Biochemist: The target is methyltransferase type 11 from Katanobacteria: MYHNVSSLEEMCEAIKETGRVLRKGGYVCFNLFSSNYIDPSLVKISNRVFLTEEKLPMVLISKSEFVNYFNKHGMVTNGDITEYERVVTTGKRSVMRGIFRKV

The starting minibinder is: HAAGLDGHFFNFRGDRRPLRFIRRNREEMRRFVERNAGKSAIEIIRAFARIFSDLLDTEDPEVQRELREFFWELSDLYYELLLRRRRRRRR

The predicted pose of the binder on its target:
């Protein structure tokens, strides 16, 4: 979900907006393609920004970077973040899934 | 944000309300994703954060698992719709 953006700035703004709308103690569910694996079919067009063959942009960052952005906006992990490889229509991805909670 | 869905998310207390929400709103949520796939990612993310925040506040692990699975389903649909829109632009 959060990786379907055109720039790191857009991802950060989406995370900030998530923190803004969550009430204290509220939860948010997420999934993210991470930079732990970058499929060879993806074309890098700038720092952290990639295109599929269809020219769909995505932003790939590390787990720690992603968690840091949520922490900056008052959200902490709730339980473990799972990461696993998945084949999607456009190639292989490293997928993270989890929950954050607003503190 | 999804106008019809905002009225369903306030005051979700009770063991079965989140499951009933999933069953009643599966097609409406899928249509919401379909209508909004061309909009900004922030708009979709904000809507999902609002919708799922109260639903995920449950002590029933089966309900929480079903809600997470429903979120993943919608997220997968969103990705496929973004691809489909890009493929339609190719001439």
């Amino acid at each position: 979900m959060y990786h379907n953006v055109s720039s790191l700035e857009e991802m950060c703004e989406a995370i900030k907006e998530t923190g803004r709308v969550l009430r204290k103690g509220g939860y948010v569910c997420f999934n993210l393609f991470s930079s732990n694996y970058i499929d060879p079919s993806l074309v890098k067009i700038s720092n952290r920004v990639f295109l599929t063959e269809e020219k769909l942009p995505m932003v790939l960052i590390s787990k720690s970077e992603f968690v840091n952005y949520f922490n900056k906006h008052g959200m902490v992990t709730n339980g473990d973040i799972t990461e696993y490889e998945r084949v999607v229509t456009t190639g292989k991805r490293s997928v993270m899934r989890g929950i954050f909670r607003k503190v | 944000h999804a106008a019809g869905l905002d009225g369903h998310f306030f005051n979700f207390r009770g063991d079965r309300r989140p499951l009933r929400f999933i069953r009643r709103n599966r097609e409406e949520m899928r249509r919401f994703v379909e209508r909004n796939a061309g909009k900004s990612a922030i708009e979709i993310i904000r809507a999902f954060a609002r919708i799922f925040s109260d639903l995920l506040d449950t002590e029933d692990p089966e309900v929480q698992r079903e809600l997470r699975e429903f979120f993943w389903e919608l997220s997968d649909l969103y990705y496929e719709l973004l691809l489909r829109r890009r493929r339609r632009r190719r001439r």

Structural biologist: All structures and binding outcomes here are computed predictions, not measurements.

Biochemist: The first variant makes Arg23→Ser, Ile42→Val and Arg68→Gln in the binder. Arg23 has no steady partner, Ile42 lies against the target's Glu10–Glu17 helical stretch, and Arg68 meets target Cys29 and Ile99. Which way, if any, does binding move?

Structural biologist: Downward, in the prediction. Gln68 keeps both partners, but Val42 loses target Glu10, perhaps through shorter reach. The starting design remains the incumbent, the best so far.

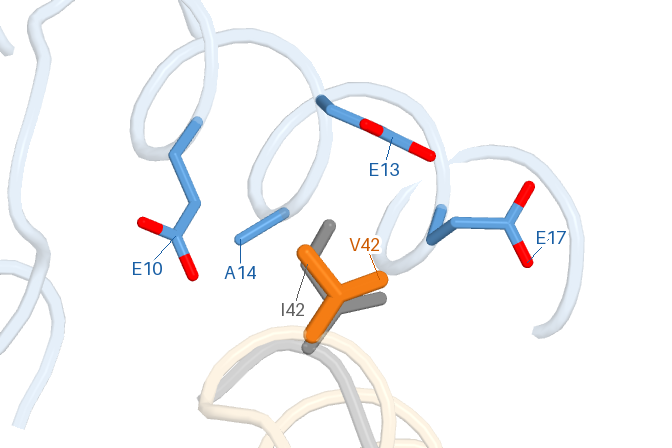
Ile42→Val beside target Glu10 and Glu17, with the old side chain gray, the new orange and target residues blue. Dashes in these pictures mark polar contacts in a single prediction; the description keeps to bonds found in a majority of the models.

Biochemist: In binder helix 3, Trp72 touches target Cys29, Asn31 and Arg97, Asp76 pairs with target Arg86, and the binder's own Arg86 meets target Glu54–Leu56. How do Trp72→Asp, Asp76→Gln and Arg86→Trp affect the favourability of binding?

Structural biologist: It is predicted to fall. Asp72 pairs with both target arginines and Trp86 adds target Pro57, but Gln76 loses the salt bridge. The gains may not repay that and the lost aromatic packing.

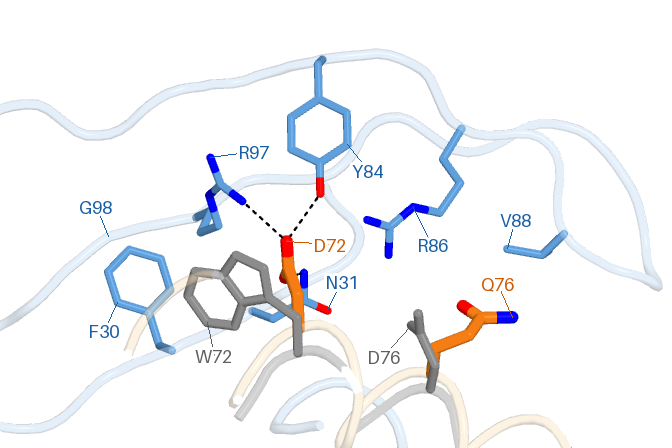
Trp72→Asp and Asp76→Gln near target Asn31, Arg86 and Arg97.

Biochemist: Binder Phe71 rests on target Met1, Cys29 and Phe30. Imagine Phe71→Ala with Trp72→Asp and Asp76→Trp. How does affinity compare?

Structural biologist: Predicted affinity is far lower. No reliable pose emerges, so blaming the loss of adjacent rings is only an inference.

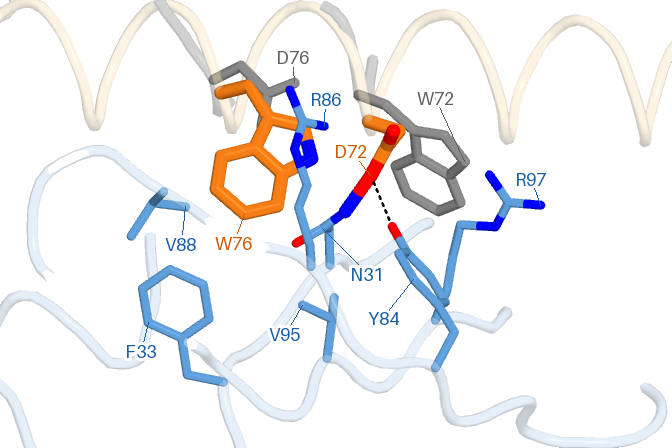
Trp72→Asp and Asp76→Trp with target Asn31 and Arg97.

Biochemist: Binder Ser75 hydrogen-bonds to target Asn31, and Leu83 touches target Glu54, Leu56 and Thr90. Do Ile42→Leu, Ser75→Gly and Leu83→Asp disrupt association?

Structural biologist: Yes, severely, as modelled. Leu42 loses target Glu10 and Ala14, Gly75 loses its bond, and Asp83 trades packing for a bond to target Thr89. Any could contribute.

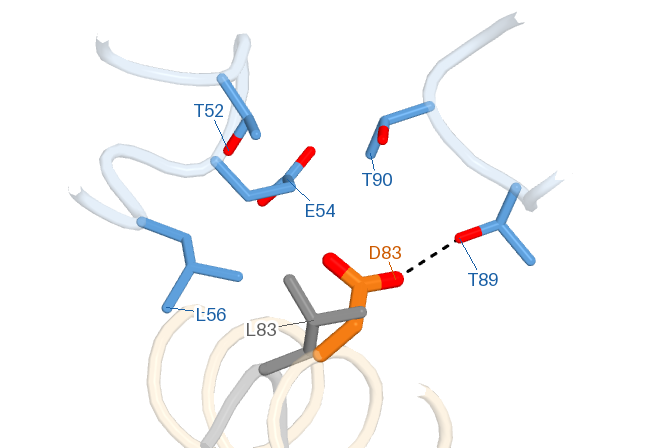
Leu83→Asp near target Leu56 and Thr89.

Biochemist: Binder Glu27 has no steady partner, while Tyr79 contacts target Phe33, Leu56, Met58, Val88 and Thr90. Where do Glu27→Ala, Tyr79→Asp and Leu83→Val move binding?

Structural biologist: Upward, by prediction, and all three carry forward. Asp79 hydrogen-bonds to target His3 and Asn4, while Val83 keeps target Glu54 and Thr90. A short carboxylate may suit that polar loop.

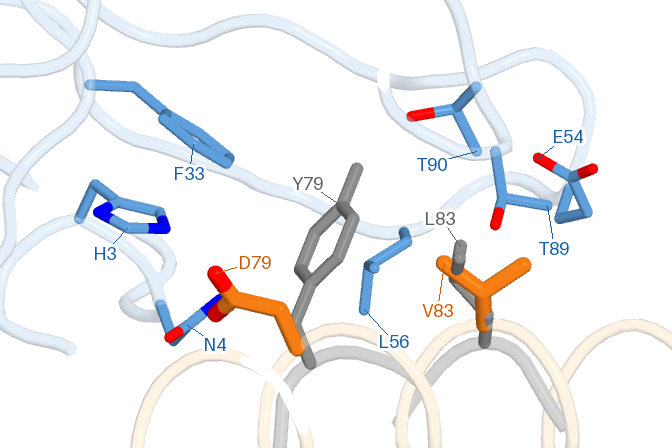
Tyr79→Asp and Leu83→Val near target His3, Asn4 and Thr90.

Biochemist: Binder Ser75 and Asp76 now both bond to target Asn31, and Tyr78 touches target Met1 and Asn4. What do Ser75→Arg, Asp76→Pro and Tyr78→Gln do to favourability?

Structural biologist: Computed favourability drops sharply, with no trustworthy placement. Proline may distort helix 3, and arginine may crowd the interface.

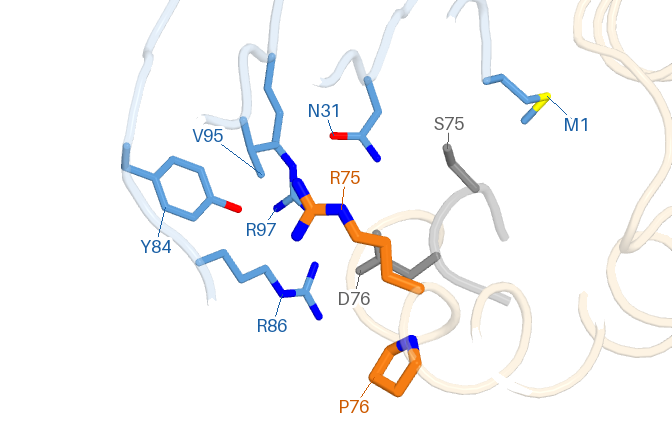
Ser75→Arg and Asp76→Pro, overlaid on the earlier pose, near target Asn31 and Arg97.

Biochemist: Binder Arg13 sits near target Arg23. Suppose Arg13→Gln accompanies Phe71→Lys and Arg86→Glu at those helix 3 contacts. How does affinity compare?

Structural biologist: It is predicted to be much lower. Gln13 has no steady contact, Lys71 bonds to target Cys29's backbone but loses Met1 and Phe30, and Glu86 keeps only target Leu56. Lost packing and repulsion from target Glu54 are plausible causes.

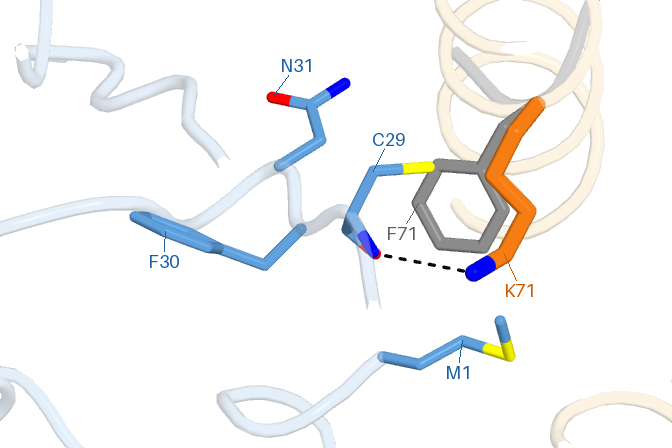
Phe71→Lys near target Met1, Cys29 and Phe30.

Biochemist: Binder Gln64 grazes target Ile99, which binder Arg68 also touches. Do Gln64→Trp, Arg68→Phe and Trp72→Asp disrupt association?

Structural biologist: Yes, greatly, in the prediction, leaving no dependable pose. Every Asp72 variant has lost, suggesting this position prefers a ring.

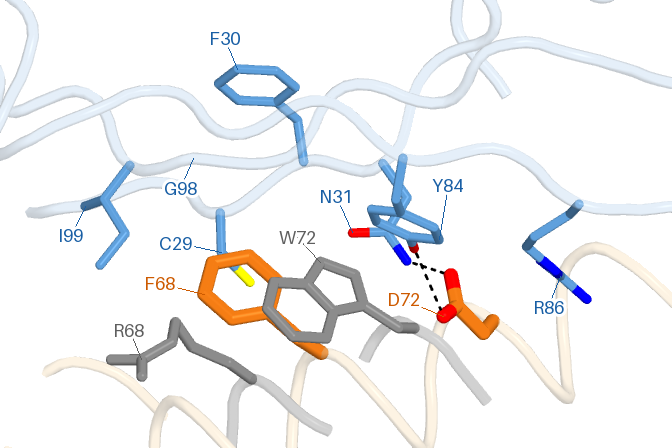
Trp72→Asp and Arg68→Phe with target Cys29 and Ile99.

Biochemist: In binder helix 2, Arg50 touches target Val21, Ser53 bonds to target Tyr27's backbone, and Asp54 pairs with target Arg23. Which way do Arg50→Met, Ser53→Arg and Asp54→Pro send binding?

Structural biologist: Steeply downward, as computed. Those contacts vanish, and Arg53 merely brushes target Arg23. Proline may also unsettle the helix.

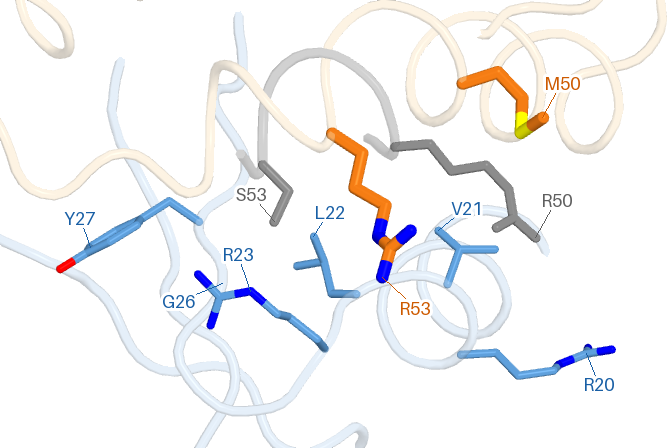
Ser53→Arg and Arg50→Met near target Val21, Arg23 and Tyr27.

Biochemist: Binder Asn36 lacks a steady partner, while Phe71 and Asp79 hold the target's N-terminus. How does favourability respond to Asn36→Leu, Phe71→His and Asp79→Tyr?

Structural biologist: Predicted favourability plunges. Tyr79 regains most former contacts but gives up target His3 and Asn4. His71 holds only target Cys29, probably lacking the necessary hydrophobic surface.

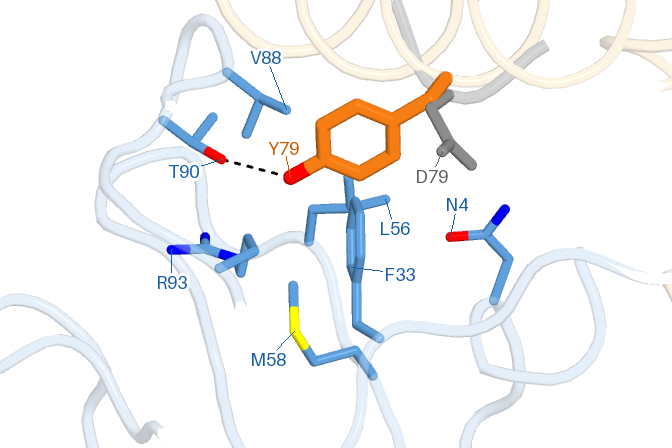
Asp79→Tyr near target Phe33, Leu56 and Thr90.

Biochemist: Binder Phe52 skims target Tyr27, while Asp57 and Arg87 pair with target Arg23 and Glu54 respectively. Picture Phe52→Tyr, Asp57→Ile and Arg87→Ser. What of affinity?

Structural biologist: Expected affinity is far lower. All three new side chains make only glancing contact, and losing both salt bridges probably matters.

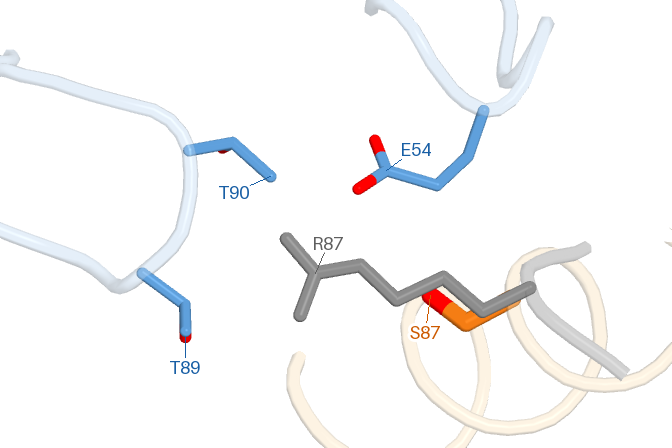
Arg87→Ser near target Glu54.

Biochemist: Binder Asp76 engages target Asn31, Arg86 and Arg97, while binder Arg86 and Arg90 touch target Glu54. Do Asp76→Gly, Arg86→Met and Arg90→Leu disrupt association?

Structural biologist: Yes, as modelled. Met86 and Leu90 still pack there, but Gly76 loses its partners, so the missing carboxylate is a likely cause.

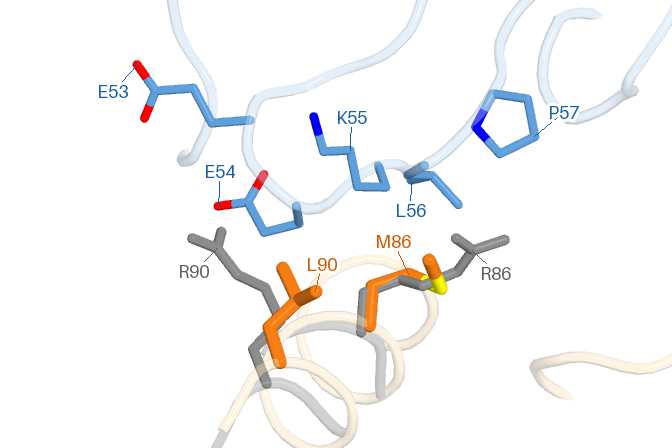
Arg86→Met and Arg90→Leu near target Glu54 and Leu56.

Biochemist: Binder Arg16 has no steady contact, whereas Arg68 and Phe71 share target Cys29. Where do Arg16→Val, Arg68→His and Phe71→Gly take binding?

Structural biologist: Far downward, by prediction, with the pose uncertain. Glycine removes the ring and may loosen the helix.

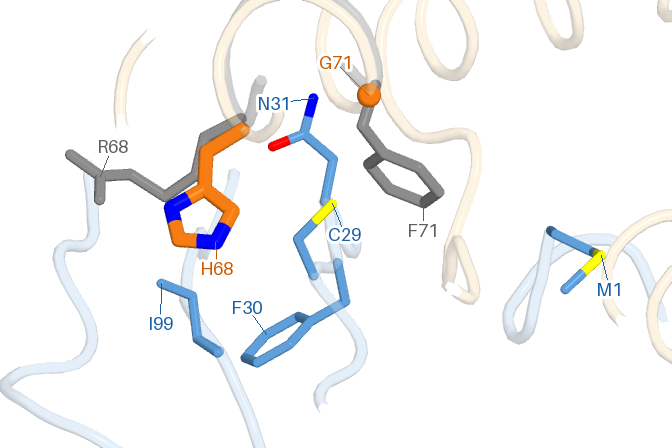
Arg68→His and Phe71→Gly with target Cys29 and Ile99.

Biochemist: Binder Ile44 touches target Met1, Arg46 meets target Glu17 and Val21, and Leu82 spans target Asn4 and Leu56. How do Ile44→Val, Arg46→Ala and Leu82→Tyr affect favourability?

Structural biologist: Computed favourability falls steeply. Val44 keeps its partner, but Ala46 forfeits a salt bridge to target Glu17 and Tyr82 loses target Leu56. Both losses may count.

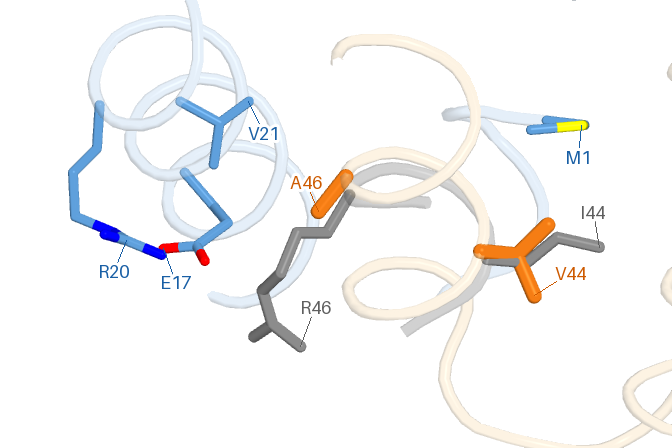
Arg46→Ala and Ile44→Val near target Met1, Glu17 and Val21.

Biochemist: Imagine Arg50→Gln, Ser75→Asp and Arg90→Pro, replacing residues that touch target Val21, Asn31 and Glu54 respectively. How does affinity compare?

Structural biologist: Predicted affinity is roughly unchanged, so the incumbent stays. Gln50 keeps its packing, Asp75 bonds to target Met1's backbone, and Pro90 disengages. Proline is probably tolerable so near the chain's end.

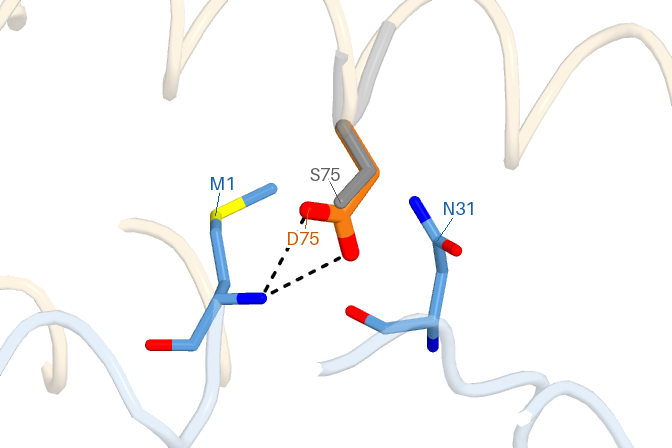
Ser75→Asp near target Met1 and Asn31.

Biochemist: Binder Phe71 and Trp72 cover the target's Cys29–Asn31 strand, and Arg91 has no steady partner. Do Phe71→Tyr, Trp72→Phe and Arg91→Gln disrupt association?

Structural biologist: No, predicted association improves, making this the incumbent. Tyr71 keeps its packing, adds target Asn31 and hydrogen-bonds to target Cys29's backbone. Phe72 preserves tryptophan's packing partners, and Gln91 stays free. Lys71 and His71 also make that bond, so combining it with a large ring may be what helps, though no substitution is isolated.

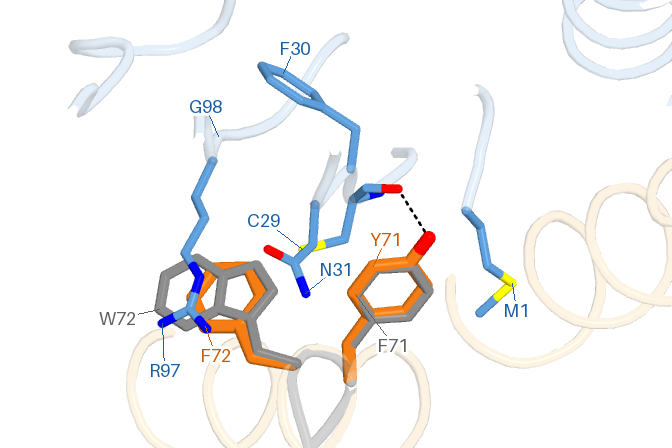
Phe71→Tyr and Trp72→Phe near target Cys29, Asn31 and Arg97.

Biochemist: Binder Pro18 lacks steady contacts, while Ile42 and Arg50 lie along the target helix. Which way do Pro18→Leu, Ile42→Val and Arg50→Glu move binding?

Structural biologist: Downward, as predicted. Leu18 stays free, Glu50 keeps target Val21, and Val42 loses target Glu17, again suggesting insufficient reach.

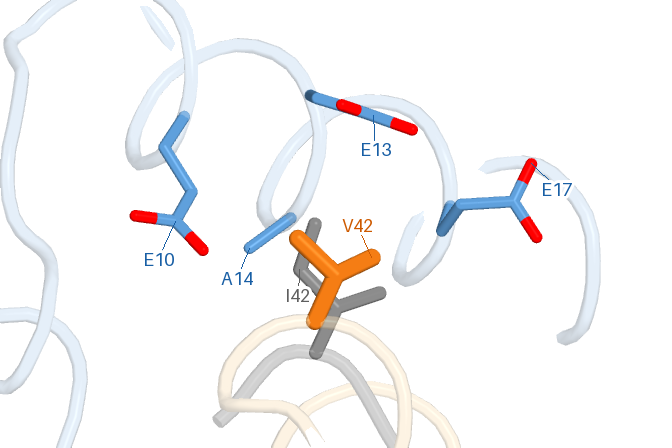
Ile42→Val near target Ala14 and Glu17.

Biochemist: Binder Lys39 also lacks steady contacts. How does favourability change with Lys39→Arg, Ile42→Val and Arg50→Glu?

Structural biologist: Modelled favourability declines. Arg39 stays free, Glu50 keeps target Val21, and Val42 loses target Glu10. The shared substitutions are the likely cause, but cannot be separated.

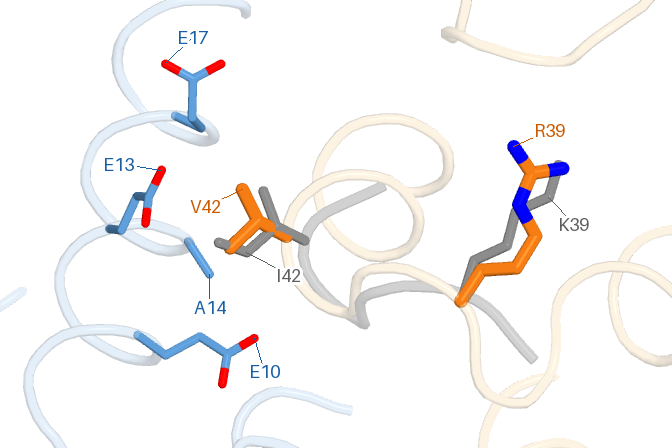
Ile42→Val and Lys39→Arg with target Glu10 and Glu17.

Biochemist: Which design is best overall?

Structural biologist: The one carrying Glu27→Ala, Phe71→Tyr, Trp72→Phe, Tyr79→Asp, Leu83→Val and Arg91→Gln, predicted to bind far better than the start: HAAGLDGHFFNFRGDRRPLRFIRRNRAEMRRFVERNAGKSAIEIIRAFARIFSDLLDTEDPEVQRELREFYFELSDLYDELLVRRRRRRRQ

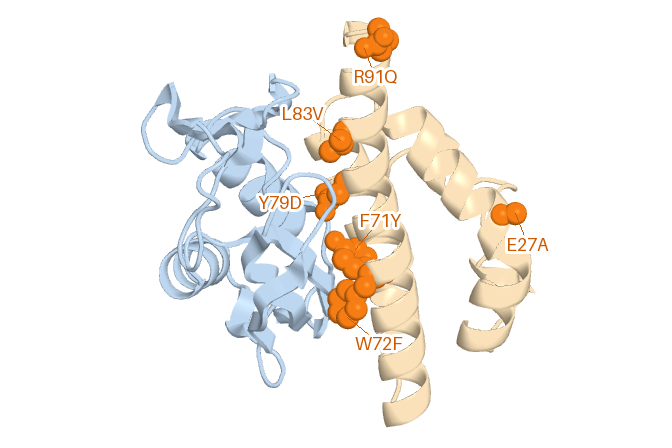
The final complex, with target pale blue, binder pale orange and substituted side chains as orange spheres.

Biochemist: What does this target want from a binder?

Structural biologist: The predictions favour large aromatics at binder positions 71 and 72, against the target's Cys29–Asn31 strand. Nearby, they favour a small polar residue at 75, aspartate at 76 facing target Arg86 and Arg97, and aspartate at 79 facing target His3 and Asn4. Aliphatic residues suit 82 and 83, and arginines at 86 and 87 complement target Glu54.

Around binder helix 2, they favour Ile42 against the target helix, Arg46 opposite target Glu17, Ser53 at target Tyr27's backbone, and Asp54 and Asp57 beside target Arg23. They disfavour removing the central rings, breaking those salt bridges, or putting proline or glycine within the contacting helices' central stretches. Because substitutions come in groups, each single-position preference remains an inference.